User: The target is an E3 ubiquitin protein ligase from Hymenolepididae, and the binder is a nanobody, with each chain numbered straight through from its first residue.
Target: MKRKYERLRKIEQSHNADEVLLAEIQDYKEQLACPTCKTHKKDAILTKCFHVFCLNCLKTRYETRNRKCPKCNATFGANDYHRIYLT
Starting binder: QVQLVETGGGLVQAGGSLRLSCATSGFIPLFSLEGWYRQAPGKERELVASINKGGRPSYADSVKGRFTISRDNAKNTISLEMNSLKPDDTAVYYCNIYDLVRDEPHNWGQGTQVTVSS

Predicted complex (target, then binder):
Amino acid sequence: MKRKYERLRKIEQSHNADEVLLAEIQDYKEQLACPTCKTHKKDAILTKCFHVFCLNCLKTRYETRNRKCPKCNATFGANDYHRIYLT
Amino acid sequence: QVQLVETGGGLVQAGGSLRLSCATSGFIPLFSLEGWYRQAPGKERELVASINKGGRPSYADSVKGRFTISRDNAKNTISLEMNSLKPDDTAVYYCNIYDLVRDEPHNWGQGTQVTVSS
């Protein structure tokens, strides 16, 4: 699986990838999107339950007092979400 | 399946240093985030540091500037260099690999005890 990801990444960067391989790359990119908004990429982690979302979704939930993990419903506070970097 | 073995813990005086190592074996998920966590007595386990496939680290505020996470791809190890240790750093330290596609951590290992005396 690691070799498949690196091969697909090289194909995408080459600008010569065929339509089937580009669809596979797009499917992997969608799996890395935030599961709540499905728009932004995963770039924040809840440090107590370790579930990953985009920072915007977690910040918005904190600010609107809906302070529960979207996946497991565990309560989180202001210091319980942190930025991470996928790339 | 992935196996994780933590080593390098011990007893040190405040201001001292330790280097933790995490030996990984088995298949690492295609999209993953590797990290170090800790759990002090009576407290919840918390993320301390993480590192992506490109080598970019992220740190909890409580350890920033004192701890360094790194990966050695040739040895399949993830390391945590801990400097300027404080008694508050006393905990069992765990490494883990978070699967970004399945949105879940791997099974936790035994961890390695770090004790910082004042």
Everything said here about structure and binding is computed from modelled complexes of the two chains, not measured. The first step is leucine 100 to tyrosine, in CDR3. Weaker or stronger: the predicted binder with this replacement?

Model: Weaker, by prediction, and plainly so. The starting binder remains the parent. Neither version settles into a placement on the target that can be trusted, so there are no dependable contacts for Leu100 or Tyr100. Tyrosine is larger and brings a hydroxyl and an aromatic ring, but which of these matters can't be told from the models.

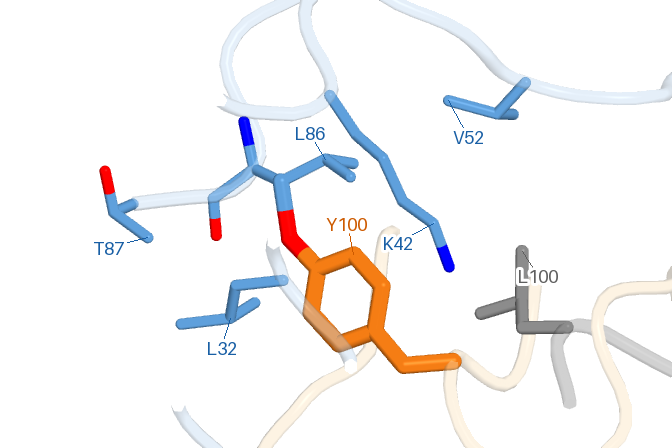
Leucine 100 to tyrosine on the binder, old side chain gray and new one orange, with target residues Leu32, Lys42, Val52, Leu86 and Thr87 in blue. Only one of the repeated predictions is pictured each time, with dashes for its possible hydrogen bonds; some don't hold up in repeat predictions, and the text doesn't count them.

User: The next step goes to CDR1: phenylalanine 27 to tyrosine. Is it expected to be affinity-enhancing or affinity-reducing?

Model: Expected to be neither; it ranks about level with the parent, which stays unchanged. The replacement keeps the aromatic ring and adds a hydroxyl, a modest change in itself. The binder's position on the target is still too uncertain to say what either side chain touches.

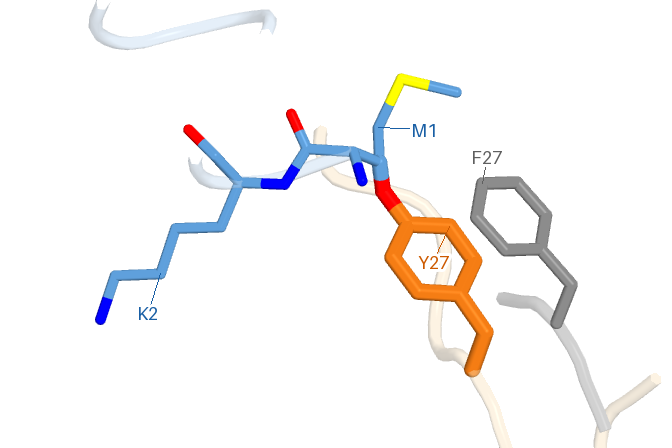
Phenylalanine 27 to tyrosine on the binder, with target residues Met1 and Lys2 drawn.

User: Staying in CDR1, leucine 30 to valine. Could you give me your verdict from the predictions: a help, a hindrance, or neither for binding the target?

Model: Neither, really, as far as the predictions go. The parent keeps Leu30. Valine is a slightly smaller hydrophobic residue, so the character of the position is preserved. Without a reliable placement, though, it can't be said whether residue 30 meets the target at all.

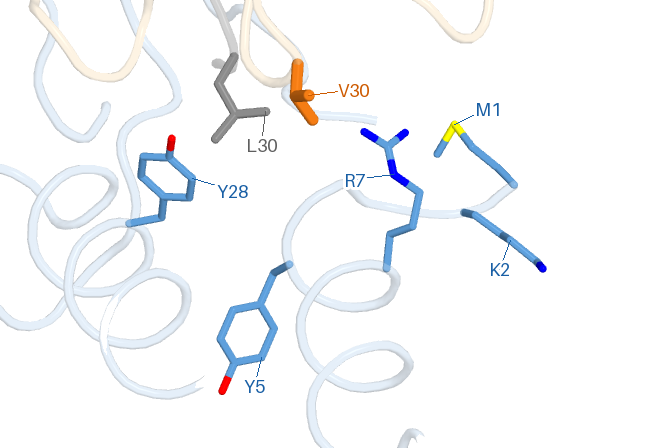
Leucine 30 to valine on the binder, with target residues Met1, Lys2, Tyr5, Arg7 and Tyr28 drawn.

User: Back in CDR3, near its end, the step is proline 105 to leucine. Does it confer improved predicted recognition of the target?

Model: Yes, predicted recognition improves, and by a large margin. This binder becomes the new parent. Pro105 had no contact that could be trusted. Leu105 rests against the target's Phe50, in a complex whose contacts can now be read. A likely reason is that leucine offers a flexible, greasy side chain to an aromatic, equally greasy partner.

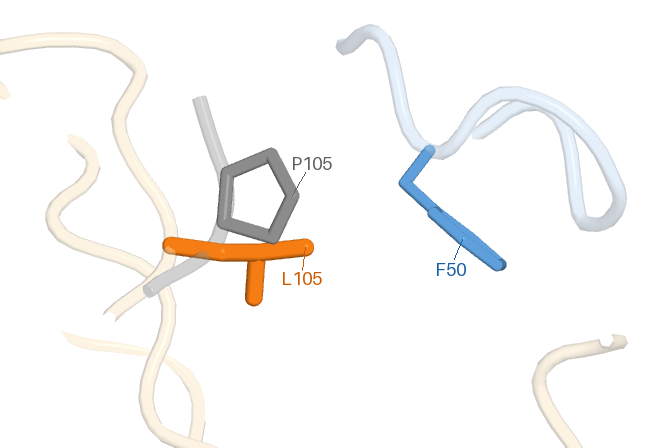
Proline 105 to leucine on the binder, with target residue Phe50 drawn.

User: The same position again, now leucine 105 to phenylalanine. Is this variant predicted to be a weaker or stronger partner for the target?

Model: Weaker, it appears from the models, and by a lot. The parent keeps Leu105. The contact list doesn't account for the drop, since Phe105 still lies against the target's Phe50. One possibility is that the bulkier, rigid ring fits less well there than leucine does. Touching the right residue is evidently not enough to secure a good prediction.

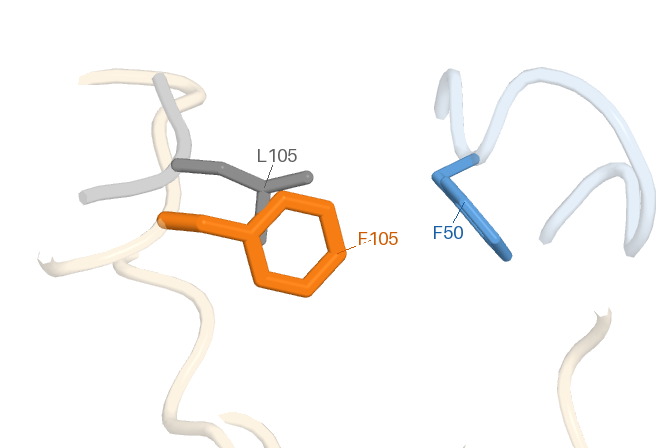
Leucine 105 to phenylalanine on the binder, with target residue Phe50 drawn.

User: In CDR2, the step is asparagine 52 to aspartate. I'm tempted to drop it from the panel. Would that mean missing a better predicted binder?

Model: No, drop it; predicted binding declines sharply, and Asn52 stays in the parent. There, the Asn52 side chain hydrogen-bonds to the target's backbone at Tyr85 and Thr87 and also rests on Tyr85. Asp52 keeps only the contact with Tyr85. Elsewhere, the binder's Lys53 gains a contact with Thr87, while its Val101 loses one with Leu32. The two side chains are nearly the same size, so the likely trouble is the exchange of a neutral amide for a negative charge, with the hydrogen bonds lost.

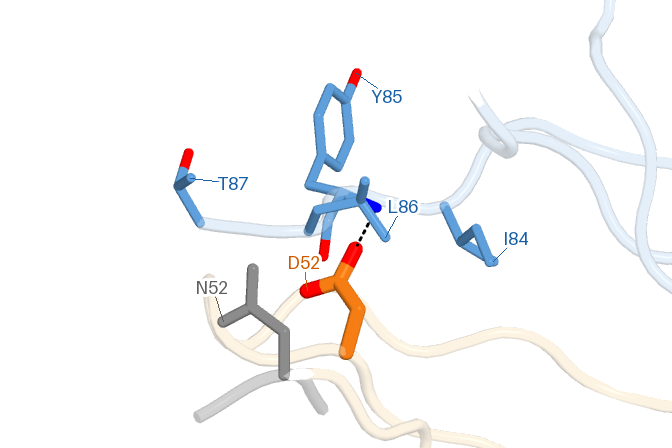
Asparagine 52 to aspartate on the binder, with target residues Ile84, Tyr85, Leu86 and Thr87 drawn.

User: Further along CDR2, serine 58 to aspartate. Weaker or stronger: the predicted binder with this replacement?

Model: Weaker by prediction, and far weaker. The parent keeps Ser58, whose side chain hydrogen-bonds to the target's backbone at Arg83. With Asp58 the modelled placement becomes unreliable, so there are no new contacts to compare. Aspartate is larger and charged, and probably does not suit a place where a small, neutral hydroxyl was already at work.

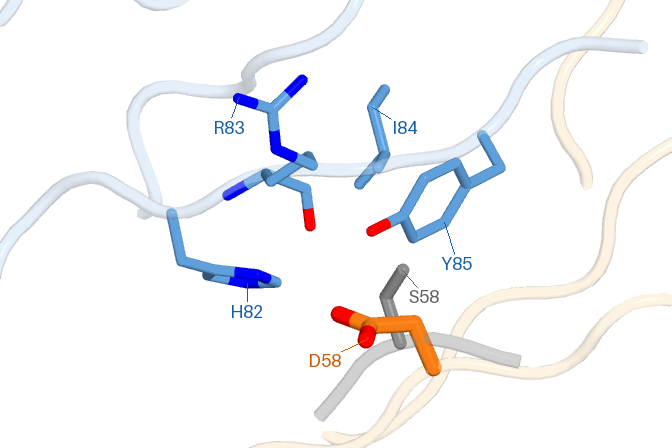
Serine 58 to aspartate on the binder, with target residues His82, Arg83, Ile84 and Tyr85 drawn.

User: Also in CDR2, arginine 56 to glycine. Is it expected to be affinity-enhancing or affinity-reducing?

Model: Expected to be reducing, strongly. Arg56 remains in the parent, where it lies against the target's Tyr85. Gly56 has no side chain to do this, and its contact disappears. Some others form: the binder's Asn52 now meets Leu86 and Thr87, and the backbone of its Asp103 hydrogen-bonds to Lys71. Val101 loses Leu32. The gains don't make up the difference in the prediction, and the missing side chain at 56 is the likeliest cause.

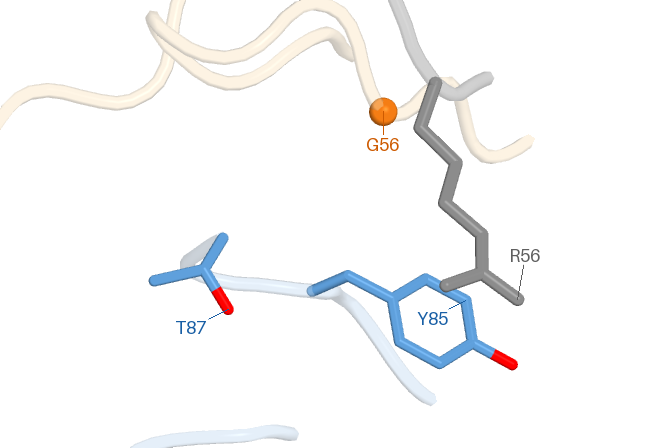
Arginine 56 to glycine on the binder, with target residues Tyr85 and Thr87 drawn.

User: In CDR3, the step is glutamate 104 to threonine. What is your verdict from the predictions: a help, a hindrance, or neither for binding the target?

Model: A help, by prediction, and a plain one. Thr104 joins Leu105 in the new parent. The contacts don't explain it: neither Glu104 nor Thr104 holds a lasting contact with the target. The replacement removes a negative charge and shortens the side chain, but nothing in the models shows how either change would help.

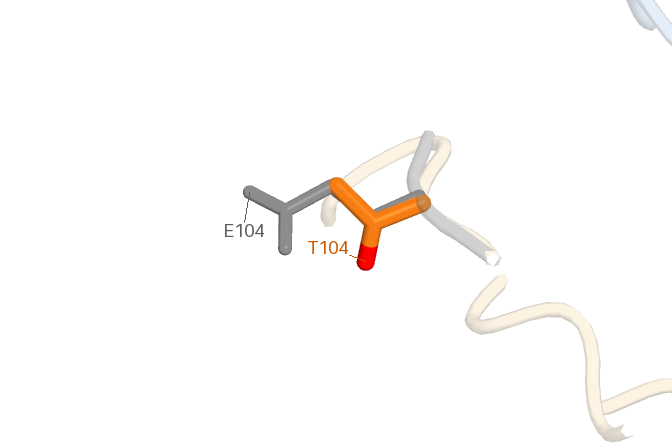
Glutamate 104 to threonine on the binder, with no target residue close enough to be drawn.

User: Position 56 again, this time arginine 56 to lysine. Does it confer improved predicted recognition of the target?

Model: No; predicted recognition is essentially unaffected, and the parent keeps Arg56. Lys56 lies against the target's Tyr85 just as Arg56 does. Both side chains are long and positively charged, which probably explains why they are interchangeable here when glycine is not.

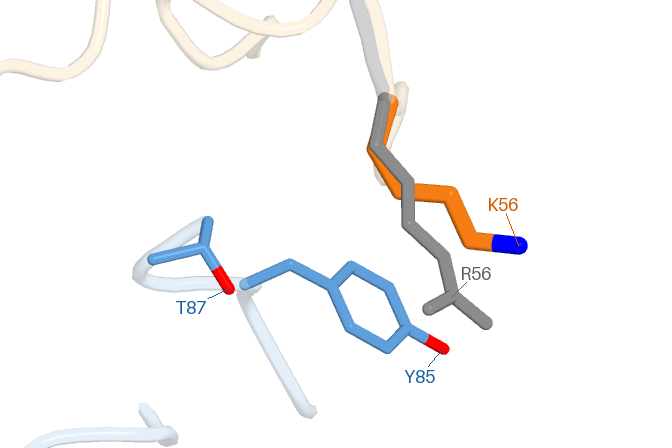
Arginine 56 to lysine on the binder, with target residues Tyr85 and Thr87 drawn.

User: Near the start of CDR3, tyrosine 98 to leucine. Is this variant predicted to be a weaker or stronger partner for the target?

Model: Stronger, it appears from the models, by a clear step. Leu98 enters the parent alongside Thr104 and Leu105. The direct contact actually thins: Tyr98 sat against the target's Val52, whereas Leu98 only grazes Ile45, Phe50 and Val52. Elsewhere, the binder's Asp103 gains a salt bridge with Lys71, and its Phe31 lets go of Tyr28. The new salt bridge may be what helps, since opposite charges attract, but that remains an inference.

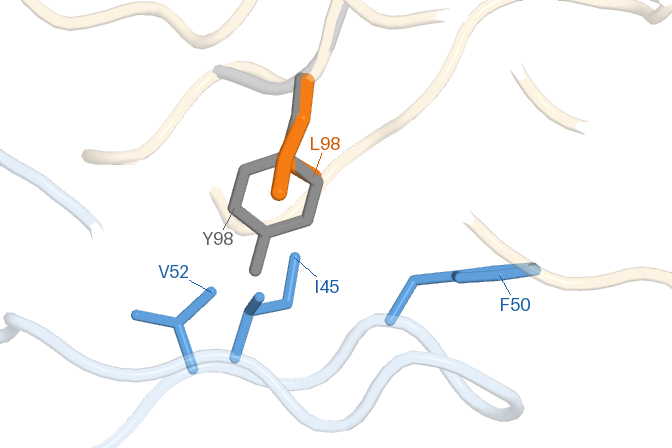
Tyrosine 98 to leucine on the binder, with target residues Ile45, Phe50 and Val52 drawn.

User: In CDR2, proline 57 to alanine. I'm tempted to drop it from the panel. Would that mean missing a better predicted binder?

Model: No, it is predicted to bind about the same, and Pro57 stays in the parent. Both Pro57 and Ala57 make only a fleeting contact with the target's Tyr85. With so little at stake there, it is unsurprising that a small hydrophobic residue can stand in for another.

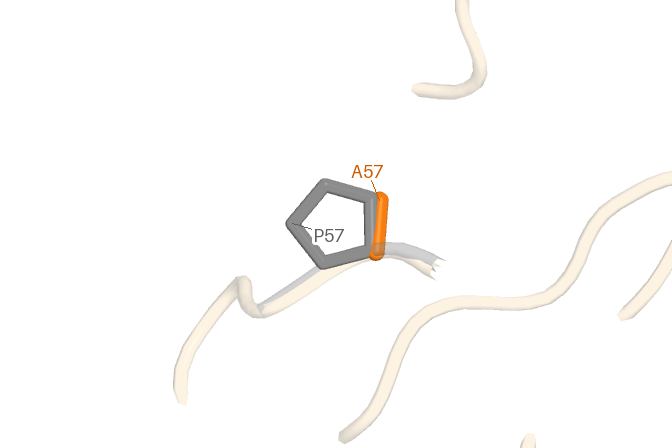
Proline 57 to alanine on the binder, with no target residue close enough to be drawn.

User: In CDR3, aspartate 103 to serine. Weaker or stronger: the predicted binder with this replacement?

Model: Weaker by prediction, plainly though not drastically. The parent keeps Asp103, which forms salt bridges with the target's Lys42 and Lys71. Ser103 has no charge to offer and merely brushes Lys42. The binder's Phe31 picks up Tyr28, while Val101 loses Leu32. Losing the negative charge between two lysines is the likely reason.

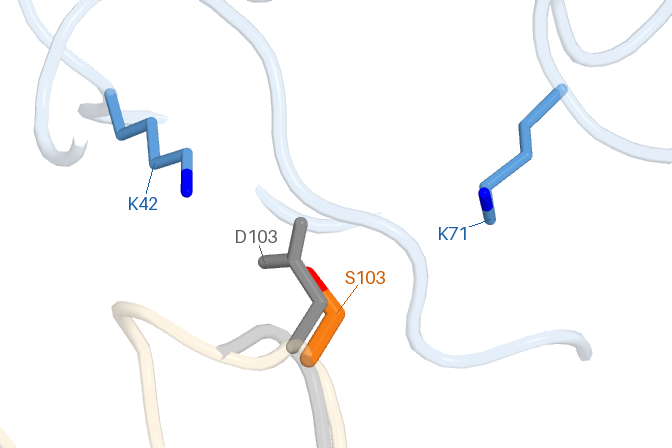
Aspartate 103 to serine on the binder, with target residues Lys42 and Lys71 drawn.

User: In CDR1, phenylalanine 31 to leucine. Is it expected to be affinity-enhancing or affinity-reducing?

Model: Expected to be reducing, by a plain amount, so Phe31 stays in the parent. Both Phe31 and Leu31 rest on the target's Leu32, so the local contact survives. The losses are in CDR3, where Leu100 parts from Val52 and Val101 from Leu32. Leucine is smaller and lacks the aromatic ring, and may support the surrounding contacts less well.

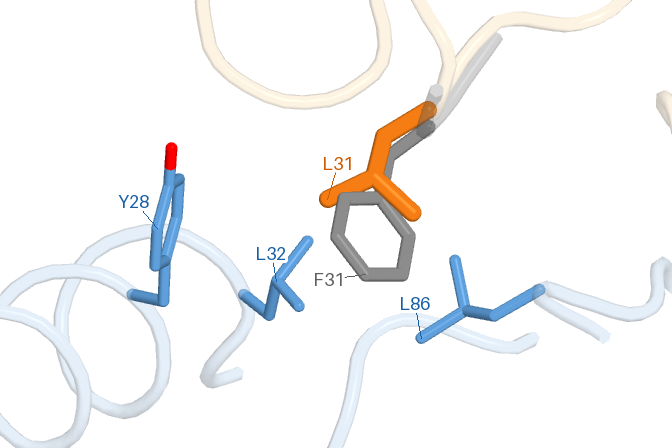
Phenylalanine 31 to leucine on the binder, with target residues Tyr28, Leu32 and Leu86 drawn.

User: Also in CDR1, proline 29 to histidine. What is your verdict from the predictions: a help, a hindrance, or neither for binding the target?

Model: Neither, by prediction, and the parent keeps Pro29. Neither Pro29 nor His29 makes a lasting contact with the target. That probably explains why even a marked change, from a compact ring to a larger polar one, matters so little.

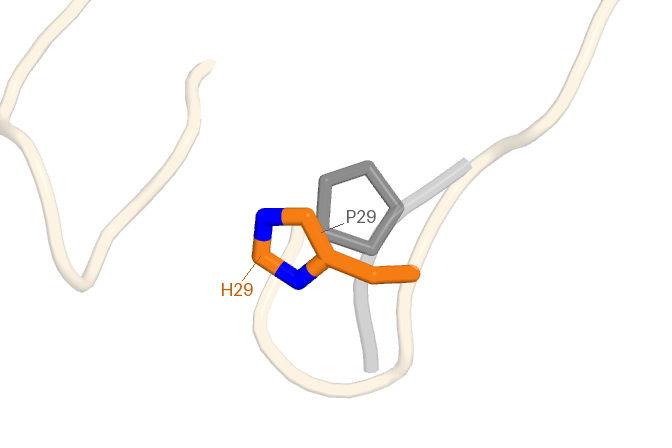
Proline 29 to histidine on the binder, with no target residue close enough to be drawn.

User: Position 103 once more: aspartate 103 to asparagine. Does it confer improved predicted recognition of the target?

Model: No, predicted recognition worsens, and by a large margin. Asp103 stays. Asn103 gives up the salt bridges with Lys42 and Lys71, and instead sits against His51 and Val52, its side chain hydrogen-bonding to the backbone of Val52. The binder's Leu30 and Phe31 both gain Tyr28, Asn52 gains a contact with Tyr85, and Val101 loses Leu32. Asparagine is close to aspartate in size but uncharged, so the lost charge is again the likely cause. Why it fares so much worse than the parent, when serine's drop was milder, the contacts don't say.

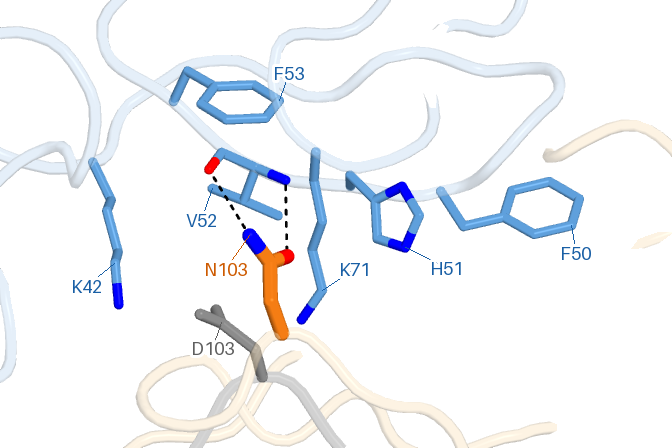
Aspartate 103 to asparagine on the binder, with target residues Lys42, Phe50, His51, Val52, Phe53 and Lys71 drawn.

User: Which binder stands as the best prediction, and what does it carry?

Model: It is the parent formed by tyrosine 98 to leucine, which also carries glutamate 104 to threonine and proline 105 to leucine. It is predicted to be far better than the starting binder.
Best predicted binder: QVQLVETGGGLVQAGGSLRLSCATSGFIPLFSLEGWYRQAPGKERELVASINKGGRPSYADSVKGRFTISRDNAKNTISLEMNSLKPDDTAVYYCNILDLVRDTLHNWGQGTQVTVSS

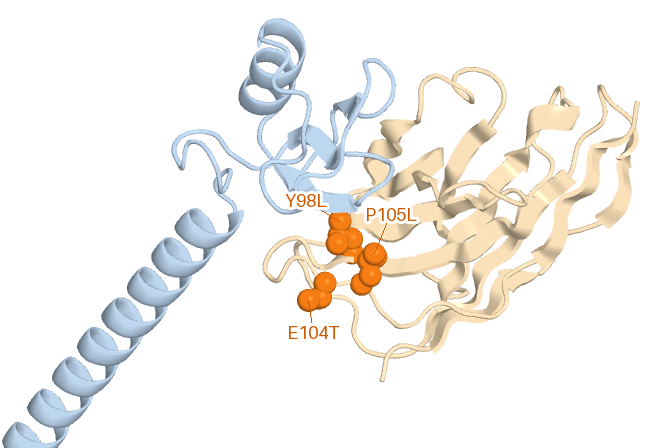
The whole final complex, target in pale blue and binder in pale orange, with the side chains that differ from the start as orange spheres.

User: So what does this target want from a binder?

Model: The predictions favor a greasy centre with polar and charged contacts around it. At the centre is the target's Phe50, met by the binder's Leu105, Tyr37, Arg45 and Leu47. Position 105 wants leucine: proline and phenylalanine both rank far lower. Leu98 is favored over tyrosine, despite its lighter touch.

In CDR2, keep neutral side chains that hydrogen-bond to the target's backbone: Asn52 to Tyr85 and Thr87, Ser58 to Arg83. Aspartate is strongly disfavored at both. Position 56 wants a long, positively charged side chain against Tyr85; arginine and lysine serve equally, and glycine does not.

Position 103 wants a negative charge facing Lys42 and Lys71, since serine and asparagine both lose ground. Phe31 is favored over leucine beside Leu32. Leu100 reaches Val52 and Leu86 in the final model, and tyrosine there ranked worse, though that was judged before the placement was reliable.

Threonine is favored over glutamate at 104 for reasons the contacts don't show. Positions 29 and 57 tolerate the changes tried, as do 27 and 30, though those two were also judged on an uncertain placement. Leu33, Glu44 and Val101 also touch the target in the final model, but no replacement tested them, so their preferences remain open.